Design review of a minibinder against a fungal family 19 glycoside hydrolase

The target was a fungal protein containing a glycoside hydrolase family 19 catalytic domain. Its binding site combined largely hydrophobic loops with helices bearing both nonpolar and acidic side chains.

Target sequence: MVYKQYAQDQLDNINGIIRFVNNKDDLLGIHVGAAWGLNNRRLAYILATAEHDSNFRPIEEIGGAKKSYNPYFGRGYVQLTHKKNYVKYGELLNLDLLNRPDLALQEEVARVVLVHGMTYGWFTGKKLSDYIDKDHGNYVGARWIVNAQDNAQLIAKMAEFWEGYLFGNNTIGTRKAN

Starting binder, 77 residues: MSEEEKEEKEKIKKLIKDARLELVIEIPPEYQIEGMKRYLKLVEENPPKTLEEVKEQFKKFREELKKEIKEKEEEEQ

Folding the sequences together gives this model.
Amino acid sequence: MVYKQYAQDQLDNINGIIRFVNNKDDLLGIHVGAAWGLNNRRLAYILATAEHDSNFRPIEEIGGAKKSYNPYFGRGYVQLTHKKNYVKYGELLNLDLLNRPDLALQEEVARVVLVHGMTYGWFTGKKLSDYIDKDHGNYVGARWIVNAQDNAQLIAKMAEFWEGYLFGNNTIGTRKAN
Amino acid sequence: MSEEEKEEKEKIKKLIKDARLELVIEIPPEYQIEGMKRYLKLVEENPPKTLEEVKEQFKKFREELKKEIKEKEEEEQ
Repeated sequence: MVYKQYAQDQLDNINGIIRFVNNKDDLLGIHVGAAWGLNNRRLAYILATAEHDSNFRPIEEIGGAKKSYNPYFGRGYVQLTHKKNYVKYGELLNLDLLNRPDLALQEEVARVVLVHGMTYGWFTGKKLSDYIDKDHGNYVGARWIVNAQDNAQLIAKMAEFWEGYLFGNNTIGTRKAN
Repeated sequence: MSEEEKEEKEKIKKLIKDARLELVIEIPPEYQIEGMKRYLKLVEENPPKTLEEVKEQFKKFREELKKEIKEKEEEEQ
């Protein structure tokens, strides 16, 4: 697949994630290599995960209020779940996510949780560097980063599209109004 | 407070927020929350008045923290 279309809000969020990962501004004169240690293949998998799990929109898990982990049910691009994870990200971000888990729906928060959690393995202990390097990517295995292998093949195909996009072989555009 | 002073304080707040993320990226995950808390405490106790002071304070803190982490990891070996 060489071309995909998205609504404008999805495109804004896609570009927000890419800019966040590729932060080119030297804010402190301390950039050491790639800011997040992410190559295009790792970024492709992040984008595929956000697409599959949230359609590039920070959303709540359907039916979360009925789950045993209520009120810390899935939120954001990557569906941050469980009290432990909300507390950890609250401490990292200096936000009261324990008492205000709804703040995980803010796009800026969702973006940090997505990129940080996949980079450092805060969800499952598995991280992007366990599966993906500059020369190849085990996109099927990488699903372990966020959960237990459901849709692994589908997400791997989505990651192949995003890899093609980031290397200039695929394109995206705005969905036509009519 | 003047409009210029308000803008400078907001730039300082933004730079401190960005410095927190730079710190997180550069250190091992088991130290990230403690490192963040220590940085925020340093800022609270020694509020920087200019963007340059934020940069100098952060650079000094970052180097000290990285040195401490390296020493702890060497002791565990």

Initially, the binder's first helix lay against target L27, L28, A35, W36, L92 and E108. Its second met target E91, N94, H116, Y120 and W122, and its third reached target L28 and I30. Every structure and binding outcome here was computed, not measured. Each trial mutated the running best, and only improvements were carried forward.

1. Here E22L raised predicted binding. The glutamate on the binder's first helix had only grazed target I30 and H31, whereas leucine settled against target I30 and V32. Binder M36 also gained contact with target N94. A nonpolar side chain probably suited this hydrophobic loop better than a charge did. The mutation was kept.

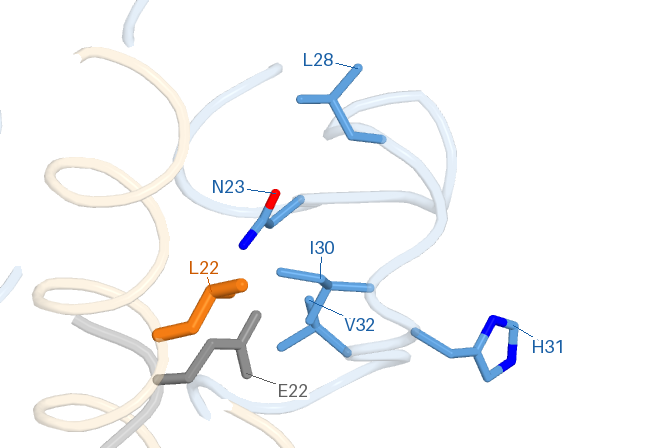
E22L beside target I30, H31 and V32, with the old side chain gray, the new one orange and target residues blue. In every panel, a dashed line is a polar contact in that particular model; the text counts only contacts that most of the models share.

2. Where I25F/E26Q/K55R was made, predicted affinity was preserved. Binder F25 exchanged target A35 for a broader patch including F20, V115 and H116. Binder position 26 stayed peripheral, while R55 on the third helix lost the lysine's contact with target L28. Gain and loss may have cancelled, and the running best stood.

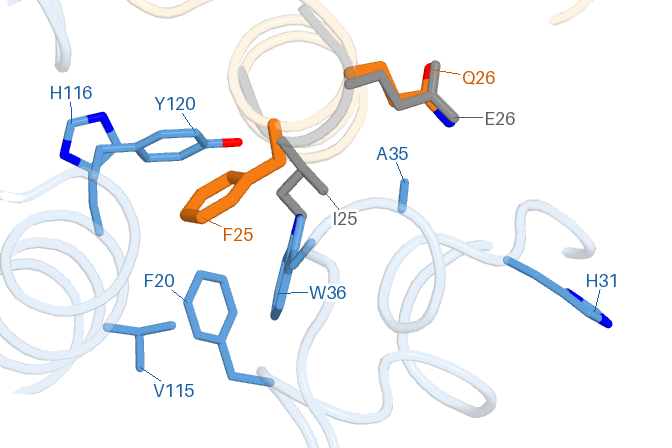
I25F and E26Q with target F20, A35, W36, V115, H116 and Y120.

3. The modelled grip of the V24F/Q32F/K37S variant loosened. Binder V24 had rested on target L92, binder Q32 had hydrogen-bonded to target H116, and binder K37 had formed a salt bridge with target E91. The variant could not be placed reliably, so crowding and lost polar pairing were only possible explanations.

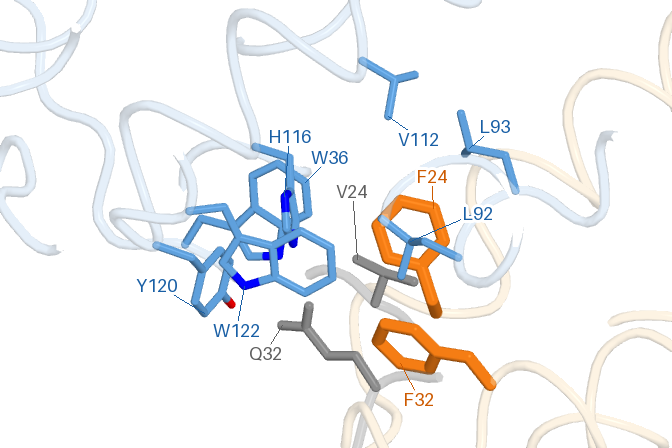
V24F and Q32F with target L92, H116, Y120 and W122.

4. R20Y/R62S was a predicted regression from the running best. Binder R20 had hydrogen-bonded to the backbone of target L93, and binder R62 had skimmed target I30. Removing that bond may have mattered, but the new binding arrangement was too uncertain to tell.

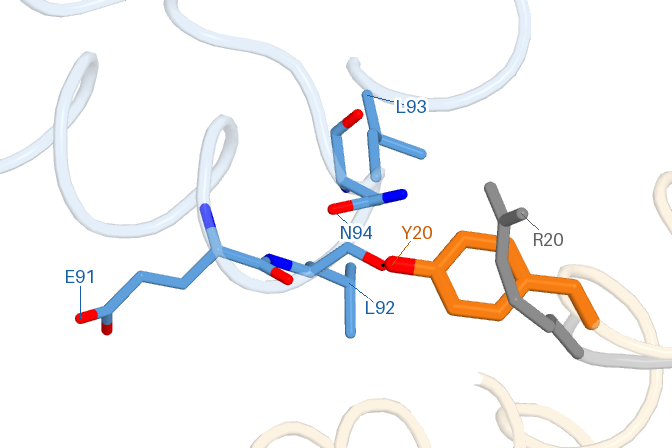
R20Y with target E91, L92, L93 and N94.

5. Here I33Y lowered computed binding. The isoleucine on the binder's second helix had fitted against target E91, L92 and W122. No dependable complex emerged, but this lone mutation suggested that the spot accommodated a compact aliphatic side chain more readily than a large ring with a polar tip.

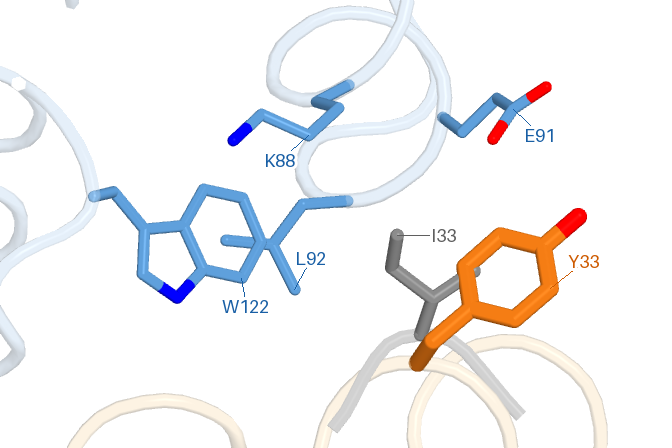
I33Y with target K88, E91, L92 and W122.

6. With K17I/D18E/F58L, expected affinity slipped. Isoleucine could not maintain binder K17's salt bridge to target E108, and D18E retained a negative charge that had sat near the same glutamate. F58L shrank a side chain that had touched target I30. Any of these could have contributed, as the variant's placement was unresolved.

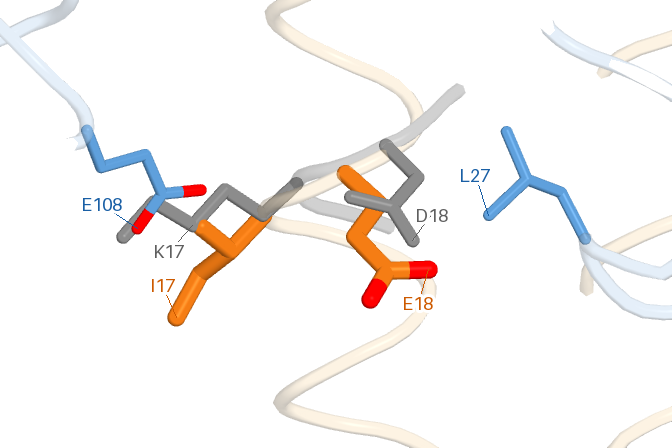
D18E and K17I, laid onto the earlier design's pose, with target L27 and E108.

7. The predicted grip of the R20M/I25F variant tightened. Binder M20 replaced a hydrogen bond to the backbone of target L93 with packing against that residue. Binder F25 spread across target F20, W36, V112, V115, H116 and Y120, retaining its backbone hydrogen bond to the last. Since I25F had brought no net gain in trial 2, its companions evidently mattered. Both mutations were kept.

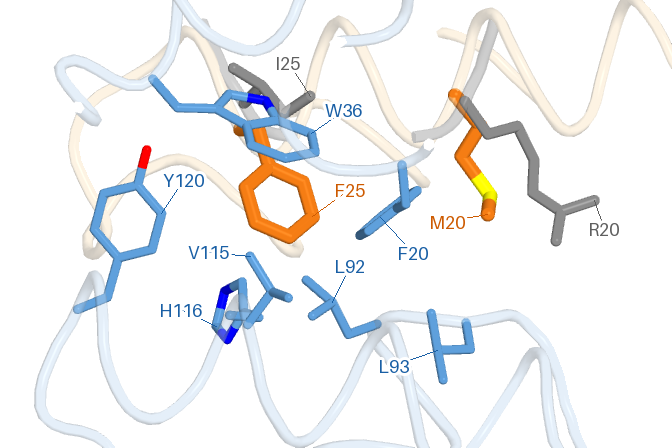
I25F and R20M with target F20, W36, L93, V115, H116 and Y120.

8. L21A/V24T was a large computed regression from the running best. On the binder's first helix, L21 had contacted target V112 and V24 had contacted target L92. Shortening one and making the other polar probably eroded hydrophobic packing, although there was no trustworthy model to confirm it.

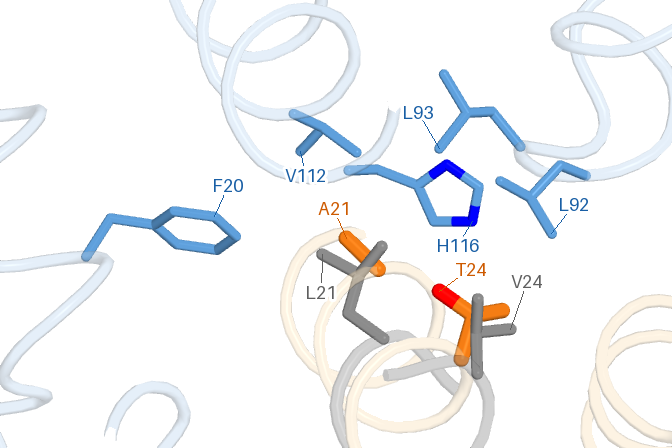
V24T and L21A with target F20, L92, L93 and V112.

9. Here L15I/F25H/I33V sharply lowered predicted binding. Histidine put a more polar ring at a position that had faced the target's aromatic patch. The other mutations altered side chains that had met target L27 and L28, and target E91, L92 and W122. With the binder's position uncertain, the cause remained open.

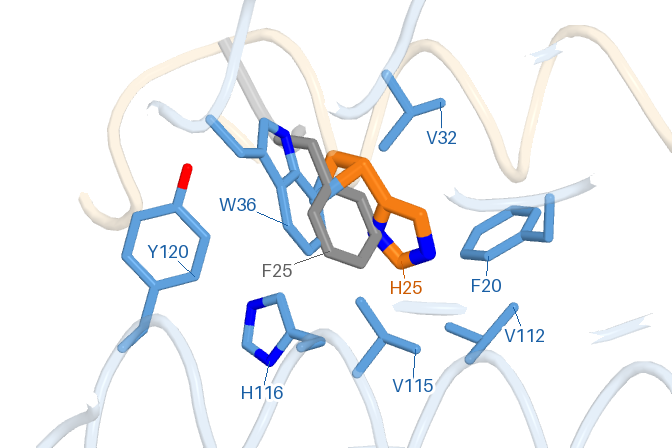
F25H with target F20, W36, V115, H116 and Y120.

10. Where L15A/V24I/M36V was made, modelled affinity climbed steeply. Binder A15 largely withdrew from target L27 and L28, while binder L22 gained contact with target L27. Binder I24 stayed on target L92 with an extra carbon, and binder position 36 remained marginal. The helices may have seated better, but these modest contact changes did not explain so large a gain. All three mutations were kept.

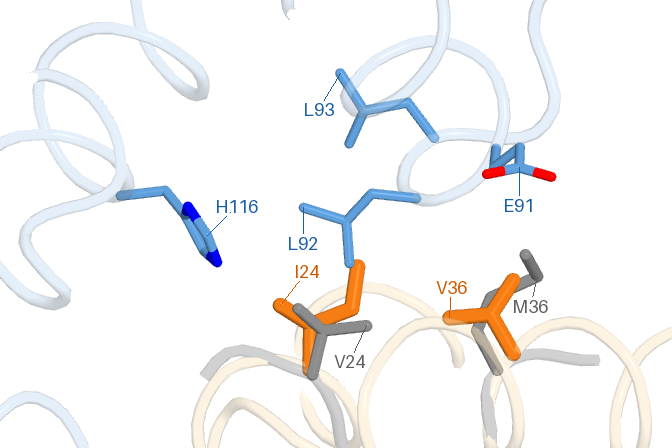
V24I and M36V with target E91, L92, L93 and H116.

11. The computed grip of the F25W/E26D/I33Y variant loosened greatly. Binder W25 left target H116 and Y120 for A35 and L38, and its backbone hydrogen bond moved to target W36. Binder D26 drew back from target V32. Although binder Y33 added a hydrogen bond to the backbone of target K88, the salt bridge from binder K37 to target E91 disappeared. The larger rings may have shifted the interface.

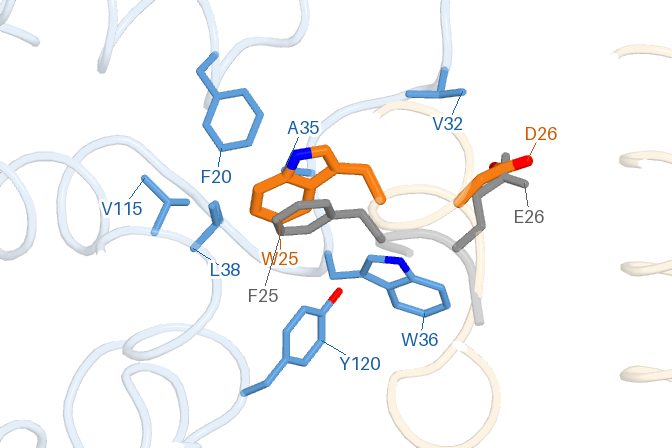
F25W and E26D with target V32, A35, W36, L38 and Y120.

12. L40K was a large predicted regression from the running best. The lysine on the binder's second helix stayed against target N94 and added a hydrogen bond to it, but binder M20 lost contact with target L93. The new bond probably could not repay the lost packing and the cost of partly shielding a charge from water.

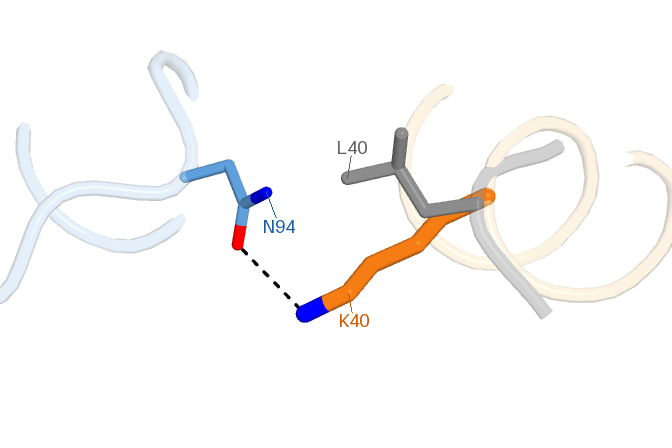
L40K with target N94.

13. Here D18S/Q32H/V36T lowered expected binding. Binder H32 kept the hydrogen bond to target H116 and reached target Y120, while binder T36 bonded to the backbone of target L92. However, binder S18 lost target L27 and L28, binder L22 lost target L27, and binder F25 lost its backbone bond to target Y120. The losses apparently outweighed the additions.

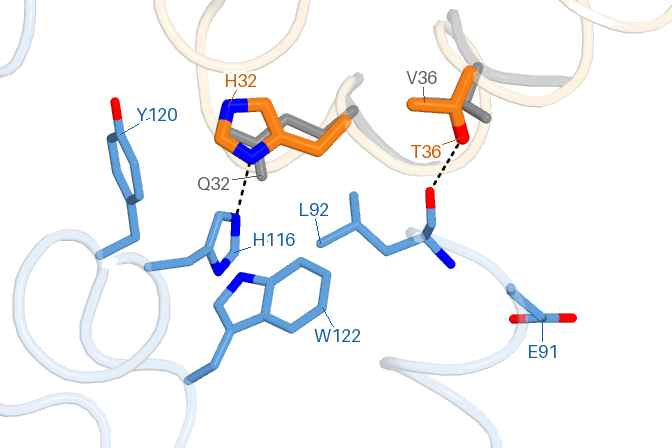
Q32H and V36T with target L92, H116 and Y120.

14. With I24F/F25W/Q32T, predicted affinity fell steeply. Larger rings replaced neighbouring binder residues that had fitted target L92 and the patch around target W36, and threonine shortened the side chain that had reached target H116. Overcrowding was plausible, but the complex was too uncertain to show it.

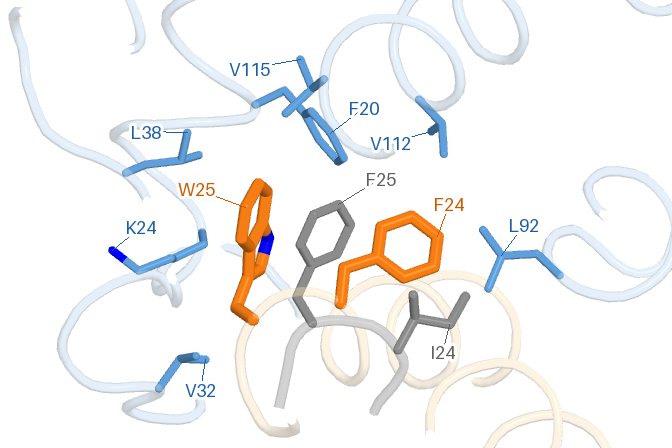
F25W and I24F with target F20, V32, L38, L92 and V115.

15. The modelled grip of the A15V/Q32F/F58P variant loosened greatly. Binder A15 had only brushed target L28. Q32F removed the group that bonded to target H116, while F58P removed a ring resting on target L28 and may have disrupted the third helix. No reliable structure separated these effects.

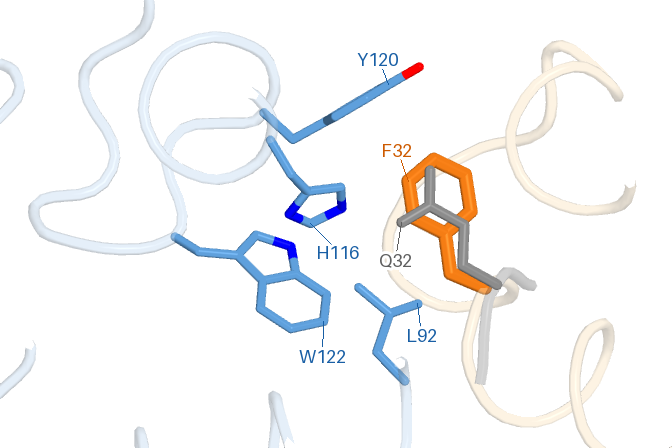
Q32F with target L92, H116, Y120 and W122.

16. K17R/A19I was a computed regression from the running best. Binder R17 preserved the salt bridge to target E108, binder I19 reached target I30, and binder L51 and V54 met target L28. Meanwhile, binder L22 lost target L27, binder I33 lost target W122, and binder F25 lost its backbone bond to target Y120. Added bulk near the loop may have tilted the binder.

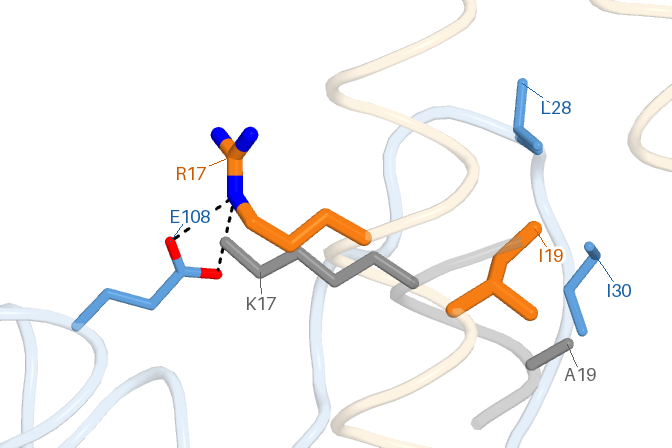
K17R and A19I with target L28, I30 and E108.

17. Here L22V/F25I/L40F raised predicted binding. Binder V22 nestled among target L27, I30 and V32, the restored I25 met target V32, A35 and W36, and binder F40 lay against target N94. Binder L21 moved from target V112 to L27, and binder V36 closed onto target L92. A better overall fit may have offset the smaller footprint at position 25, though no mutation was isolated. All three were kept.

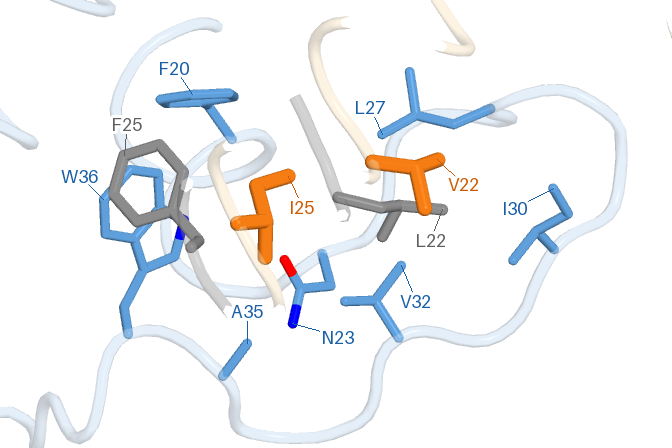
F25I and L22V with target L27, I30, V32, A35 and W36.

The best design came from trial 17 and differed from the start by L15A/R20M/E22V/V24I/M36V/L40F. Its predicted binding was far better than the starting binder's, and its interface was modelled with confidence.

Final sequence: MSEEEKEEKEKIKKAIKDAMLVLIIEIPPEYQIEGVKRYFKLVEENPPKTLEEVKEQFKKFREELKKEIKEKEEEEQ

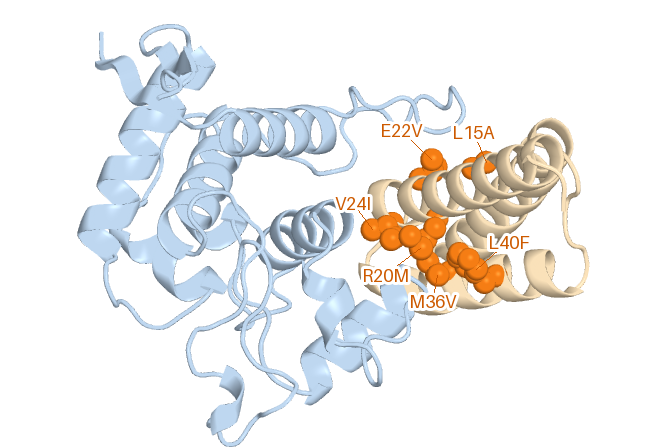
The final complex, with the target pale blue, the binder pale orange and side chains that differ from the start as orange spheres.

Overall, the predictions favored a hydrophobic face on the binder's first helix: M20 against target L93, L21 against target L27, leucine or valine at 22 against the target loop around V32, and I24 against target L92. Binder position 25 accepted isoleucine or phenylalanine beside target W36. On the second helix they favored I33 against target L92 and W122, and leucine or phenylalanine at 40 against target N94. Small side chains at binder 15 and 36 accompanied a large gain. Around this core, the best design retained salt bridges from binder K17 and K37 to target E108 and E91, and a hydrogen bond from binder Q32 to target H116.

Single mutations argued against glutamate at binder position 22, tyrosine at 33 and lysine at 40. Combined mutations cautioned, less directly, against alanine at 21, phenylalanine or threonine at 24, histidine or tryptophan at 25, and replacing binder Q32 or F58. The predictions favored well-fitted nonpolar side chains over added hydrogen bonds that came at the expense of existing contacts.